Client: The target is pyrimidine/purine nucleoside phosphorylase from unclassified Nitrosomonadales: MSDRFDNVSVGKKANVFFDGKCVSHSVFFPDGTRKTVGVIMPGSQLTFNVGAPELMEITGGTCEVKIAGEPVFKIYAAGTSFKVAENSSFEIHAKDEVNYVCSFG

The starting nanobody, numbered sequentially, is: EVQLVESGGGLVEAGGSLRLSCVASGLTFSRYNMAWFRQVPGQEREFVSHINSRGTSTYYADSVKGRFTISRDNAKNAMYLQMNELKPDDTAVYYCAAYLGHDYRGYNESLYSFWGQGTQVTVSS

The predicted pose of the binder on its target:
């Protein structure tokens, strides 16, 4: 298990969301798929709306996440992940910076 | 194989209108956020407009706001750009583009996995 991706292309321009509270880069794999690698800044409380299903893997820090339709926030630390259904949303609270990898589809 | 095919470009006098279409195949269109970009030769590609996968949220570059309208018809696997009050500065090759993801505004071209071939729009004075 590597803490880095090998043999990928990286979009040089960052994806900047929520006035800089979330920043990511697109990473393109040889099979043509795309993931994002990003950080959510300390003190952030963000709501993401999704089209396609997503897998959010937390790679650093700890956050609280409430997925639409679920009754409560759950804690996700580094090494854990959560899935978000098509056309749904999630709210994520980061007290300290949170690092993640997001996969789509 | 994914294909995005633009059409509807052409020559129009300033003040005129055009409607661009982008028809997609080889993907589950209703899952994709879509956008229009444009490019003048020798310049960087410029964001024009974005529409989310459900068609419930749209964004426009300041230079086209109020004149251009983006829409989509998921039953037809198609996205459209209605361009009104065209100006010579709107002359460019227009590209449709698609990506999967949680989306905020869609203006960063690195988000996009698929691009069309482009359609030329020329606005004469």
């Amino acid at each position: 298990m590597s803490d880095r991706f090998d043999n990928v292309s990286v979009g040089k321009k960052a994806n900047v969301f929520f006035d800089g509270k979330c920043v990511s880069h697109s990473v393109f794999f040889p099979d043509g798929t795309r993931k994002t690698v990003g950080v959510i800044m300390p003190g952030s409380q963000l709501t993401f709306n999704v089209g396609a299903p997503e897998l959010m893997e937390i790679t650093g820090g700890t956050c609280e996440v409430k997925i639409a339709g679920e009754p409560v926030f759950k804690i996700y630390a580094a090494g854990t992940s959560f899935k978000v259904a098509e056309n749904s949303s999630f709210e994520i609270h980061a007290k300290d910076e949170v690092n993640y990898v997001c996969s789509f589809g | 194989e994914v294909q995005l095919v633009e059409s509807g470009g052409g020559l129009v006098e300033a003040g005129g209108s055009l409607r661009l279409s982008c028809v997609a195949s080889g993907l589950t269109f209703s899952r994709y956020n879509m956008a229009w970009f444009r490019q003048v030769p020798g310049q960087e590609r410029e964001f024009v407009s974005h529409i989310n996968s459900r068609g419930t949220s749209t964004y426009y570059a300041d230079s086209v706001k109020g004149r251009f309208t983006i829409s989509r018809d998921n039953a037809k696997n198609a996205m459209y750009l209605q361009m009104n009050e065209l100006k010579p500065d709107d002359t460019a090759v227009y590209y449709c583009a698609a990506y999967l993801g949680h989306d905020y505004r869609g203006y960063n071209e690195s988000l996009y996995s698929f691009w069309g071939q482009g359609t030329q729009v020329t606005v004469s004075s």

Consultant: The structures and effects described here come from computational prediction and may not reflect real binding.

Client: Binder R105, in CDR3, has no steady target contact. Does binding survive R105S intact?

Consultant: Yes, predicted binding is about the same. Serine makes no steady contact either, and the start remains the running best.

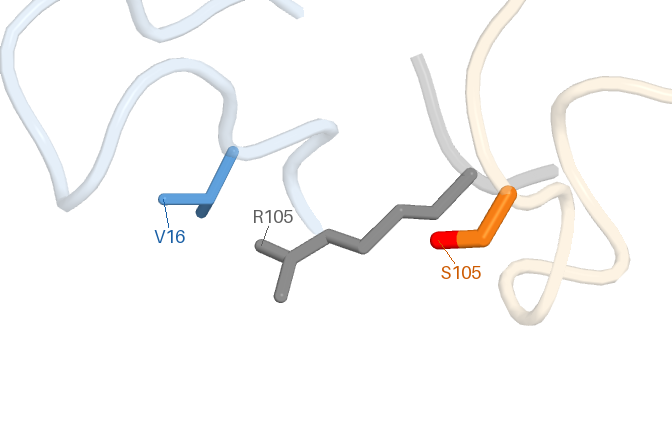
R105S near target V16, with old side chains gray, new ones orange and target residues blue. These views use one predicted model apiece and draw its polar contacts as dashes; the text goes by what most predictions agree on, which may be fewer bonds.

Client: In CDR3, Y104 packs on target F17, N108 hydrogen-bonds to target K13, A14 and N15, and the S110 and L111 backbones bond to target S26 and R34. Does Y104A/N108R/S110N/L111E make the association less stable?

Consultant: Yes, far less in the prediction, with no reliable placement of the binder. Disturbing several anchors together may be too much.

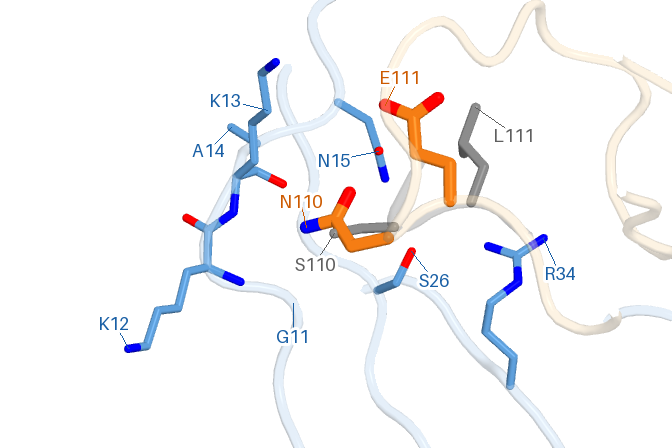
S110N/L111E overlaid on the earlier pose, near target G11, N15, S26 and R34.

Client: R105I/N108G changes the contact-free arginine and that hydrogen-bonding asparagine. True or false: it binds less tightly than the running best.

Consultant: True, much less, as modelled, and its pose is uncertain. Glycine cannot make side-chain hydrogen bonds, a plausible cause, though isoleucine may contribute.

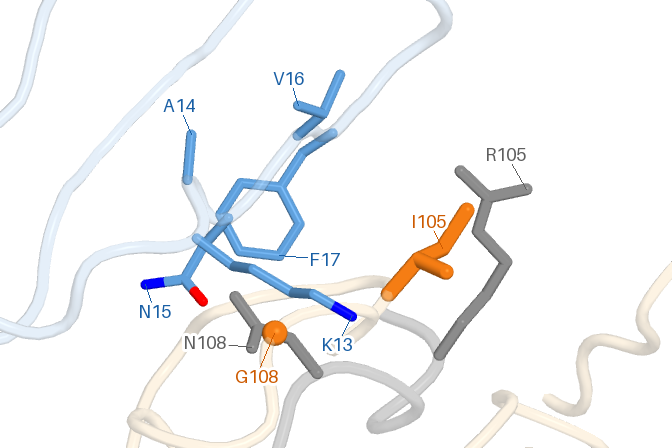
R105I/N108G near target K13 through F17.

Client: R31, in CDR1, salt-bridges to target E86, and H102 hydrogen-bonds to target E54 beside F48. Binder G101 and Y107 only graze the target. If the running best acquires R31L/G101W/H102Q/Y107L, which way does binding move?

Consultant: Sharply downward, most likely; no dependable pose emerges. Losing the salt bridge and crowding the glycine's position are both possible reasons.

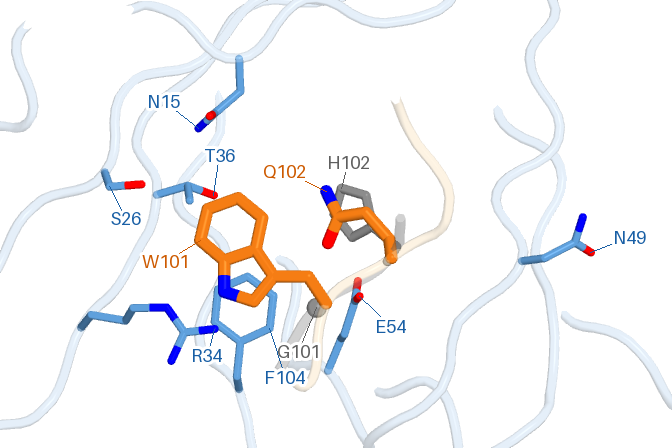
G101W/H102Q near target R34, N49, E54 and F104.

Client: R31 also packs on target A52 and P53. Does binding survive R31D alone?

Consultant: No, it is predicted to weaken, leaving the pose unsettled. Aspartate probably replaces attraction to target E86 with repulsion.

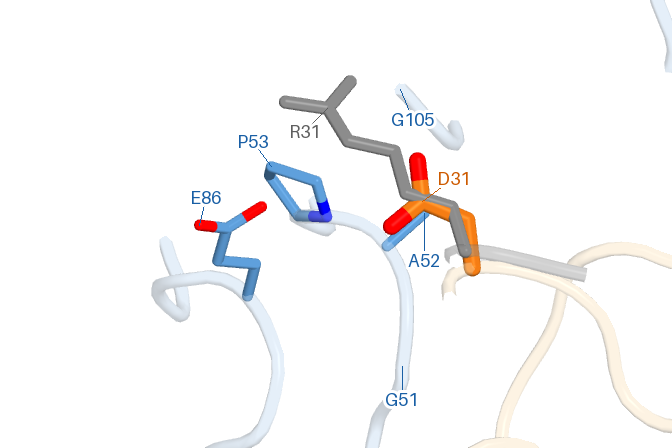
R31D near target A52, P53 and E86.

Client: Y104 rests on target F17. Does Y104D make the association less stable?

Consultant: No, computed stability is about the same. Aspartate still packs on F17, so an aromatic ring seems unnecessary here. The running best stays.

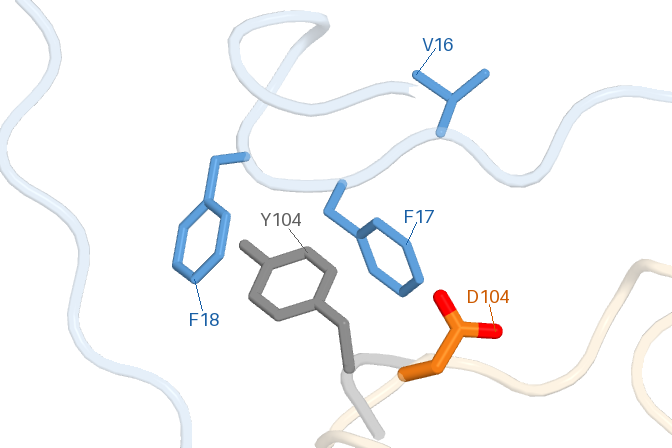
Y104D near target V16, F17 and F18.

Client: Y99Q/D103F/Y104L/Y112P changes that tyrosine plus binder Y99, D103 and Y112, which brush target R34, N49 and F28 respectively. True or false: it binds less tightly.

Consultant: True, far less by prediction, with no trustworthy pose. Perhaps these residues support the shape of CDR3, which proline could distort.

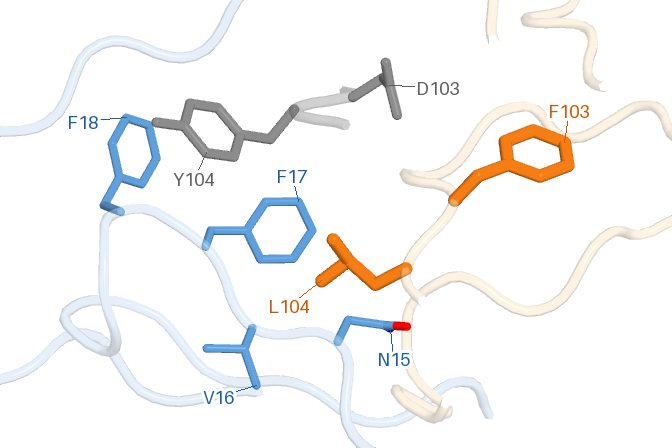
D103F/Y104L overlaid on the earlier pose, near target N15 through F18.

Client: L100, in CDR3, packs on target A52 and F104, and its backbone bonds to target R34. Where would L100M move binding?

Consultant: Strongly upward, most likely. Methionine keeps those contacts and adds target G105, presumably because its longer, flexible chain reaches further along the nonpolar patch. This becomes the running best.

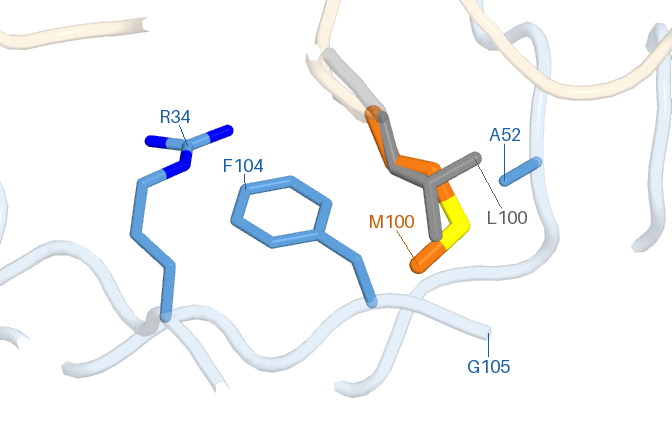
L100M near target R34, A52, F104 and G105.

Client: Y104 now packs on target V16 and F17 and bonds to V16's backbone, while Y99 skims target R34. Does binding survive Y99K/Y104V?

Consultant: No, modelled binding collapses and the placement is unreliable. Lysine may be repelled by R34, and valine cannot keep the hydrogen bond, but their effects are not separated.

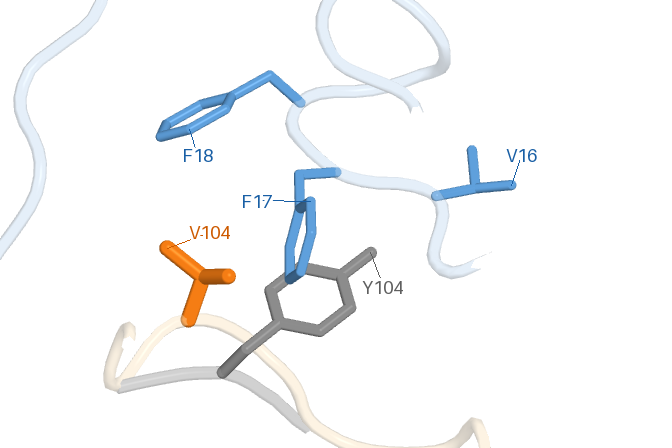
Y104V near target V16, F17 and F18.

Client: Does Y99W alone, at that light contact with target R34, make the association less stable?

Consultant: Yes, it is expected to be much less stable. Tryptophan still only skims R34, but binder M100 loses target G105, and binder S110 and L111 lose their backbone bonds. The larger ring may displace the loop.

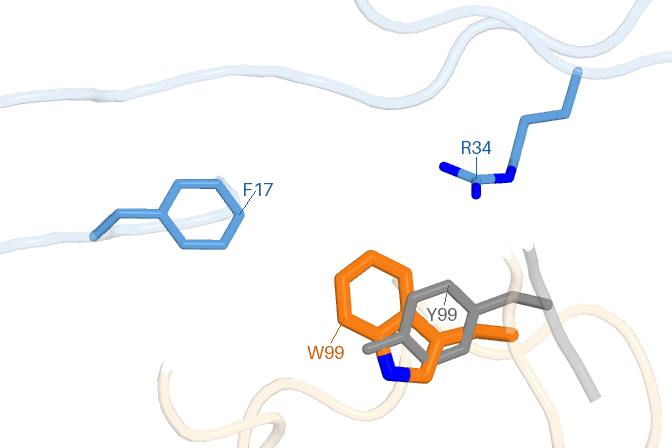
Y99W near target F17 and R34.

Client: In CDR2, S53 grazes target G51 and N87, and R54 packs on N87. M100 reaches target G105, and Y107 has no steady partner. True or false: S53Y/R54N/M100L/Y107R binds less tightly.

Consultant: True, predicted binding weakens. Y53 packs on target N49, V50, G51 and N87, but N54 scarcely meets N87, and L100 loses G105. Undoing the beneficial methionine probably contributes.

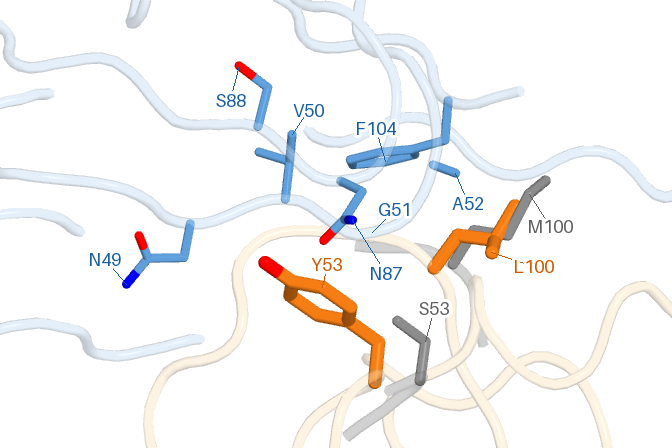
S53Y/M100L near target N49 through A52, N87 and F104.

Client: S30, in CDR1, brushes target E86, and Y107 remains unpartnered. Y104 holds target V16 and F17, and N108 holds target K13 through N15. Which way would S30F/Y104Q/Y107H/N108R move binding?

Consultant: Far downward, most likely. Q104 keeps only F17, and R108 loses the asparagine's hydrogen bonds. That lost network is a likely cause, despite a new bond from binder S110 to target K13.

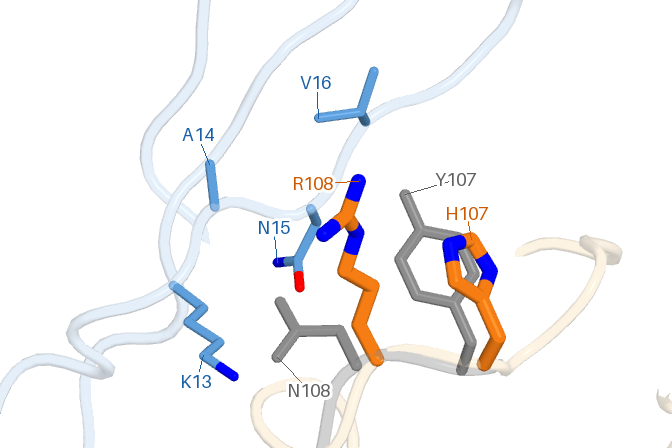
Y107H/N108R near target K13 through V16.

Client: S53 lies lightly against target G51 and N87. Does binding survive S53N?

Consultant: Yes, and it improves in the prediction. Asparagine packs on G51 and hydrogen-bonds to N87, apparently spanning a gap that serine cannot. It joins M100 in the running best.

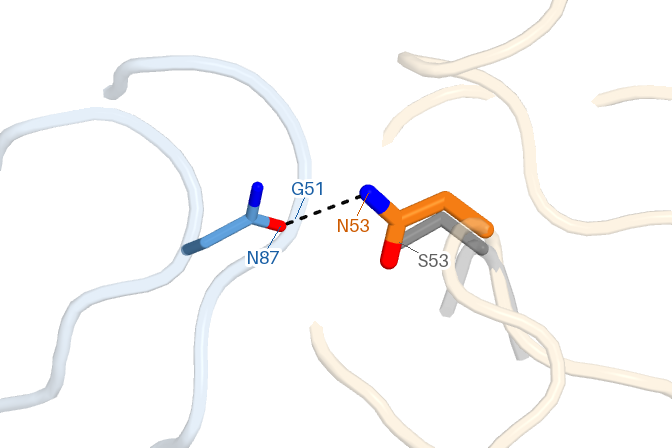
S53N near target G51 and N87.

Client: Y112, in CDR3, makes only glancing contact with target F28. Does Y112D make the association less stable?

Consultant: Yes, computed stability drops steeply, and no convincing pose remains. So slight a contact does not explain that; the tyrosine may support the binder's own loop.

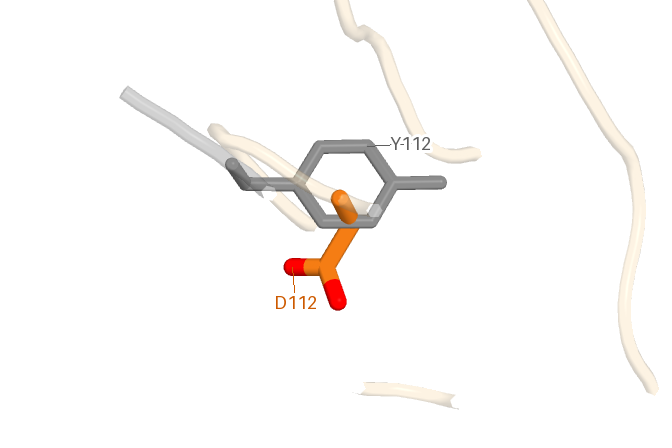
Y112D, with no target residue close enough to draw.

Client: H102 now packs on target F17 and F48 and hydrogen-bonds to target E54. Y104 contacts target V16 and F17. True or false: H102R/Y104Q binds less tightly.

Consultant: False; it is predicted to bind more tightly and becomes the running best. R102 keeps both phenylalanine contacts and salt-bridges to E54, while Q104 retains F17. Binder G101 gains a backbone bond to target G51, though S110 loses target S26 and L111 loses target N15. The charge pairing plausibly helps, but neither mutation is tested alone.

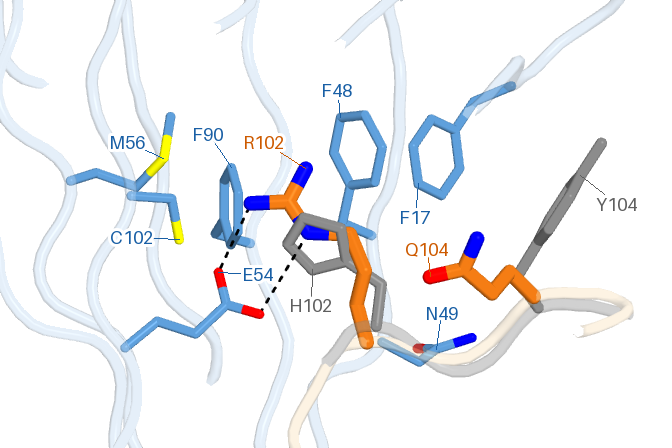
H102R/Y104Q near target F17, F48 and E54.

Client: G101 has that backbone bond, and N108 still bonds to target K13, A14 and N15. Where would G101W/N108I move binding?

Consultant: Steeply downward, most likely, without a credible pose. Tryptophan may not fit so close to the target's backbone, and isoleucine has no amide for hydrogen bonding.

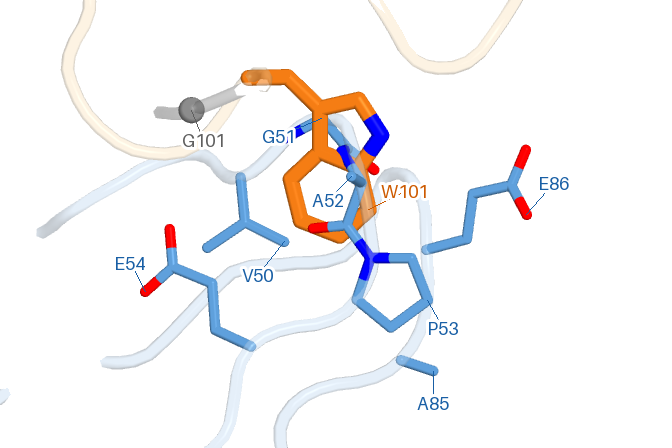
G101W overlaid on the earlier pose, near target V50 through E54.

Client: T56 and S57, in CDR2, have no steady contacts. Y107 brushes target V16, and S110 packs on target G11. Does binding survive T56D/S57T/Y107E/S110N?

Consultant: Yes, and modelled binding improves, so all four mutations are kept. N110 packs on G11 and restores the backbone bond to target S26, and binder R102 gains packing on target E54. The other three new residues make no steady contact, and credit cannot be assigned to any single mutation.

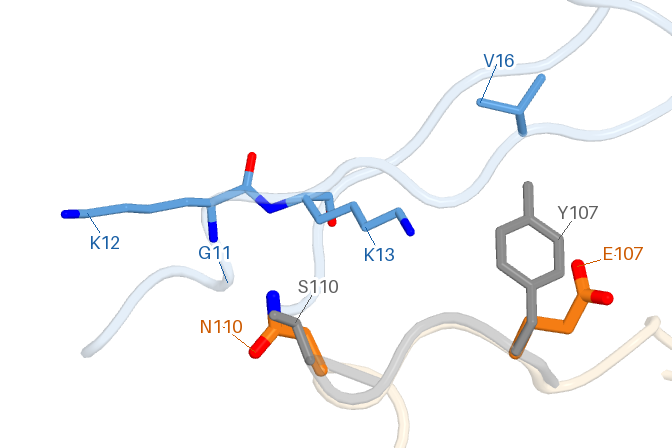
Y107E/S110N near target G11, K12, K13 and V16.

Client: Which design is best overall?

Consultant: The one carrying S53N/T56D/S57T/L100M/H102R/Y104Q/Y107E/S110N, predicted with a confident interface to bind far better than the start: EVQLVESGGGLVEAGGSLRLSCVASGLTFSRYNMAWFRQVPGQEREFVSHINNRGDTTYYADSVKGRFTISRDNAKNAMYLQMNELKPDDTAVYYCAAYMGRDQRGENENLYSFWGQGTQVTVSS

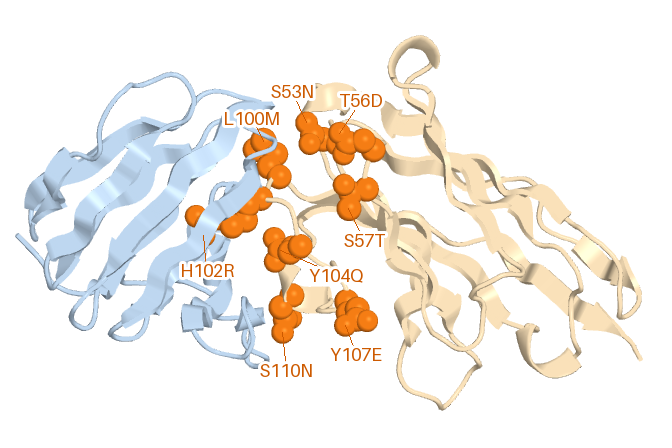
The final complex, with the target pale blue, the binder pale orange and side chains that differ from the start as orange spheres.

Client: What does this target want from a binder?

Consultant: The predictions favor arginines at binder 31 and 102, facing target E86 and E54, and methionine at 100 against target A52, F104 and G105. They favor asparagine at 53 for target N87, which binder R54 also packs on, and asparagine at 108 for target K13 through N15. Every variant replacing N108 fares much worse, though always alongside other mutations.

Backbone bonds from binder 100 and 111 to target R34, 103 to N49, and 110 to S26 complete the interface. Binder 104 can meet target F17 with a polar side chain, and 105 tolerates serine.

The predictions disfavor aspartate at binder 31, replacing the tyrosines at 99 or 112 despite their slight contacts, and probably bulk at G101.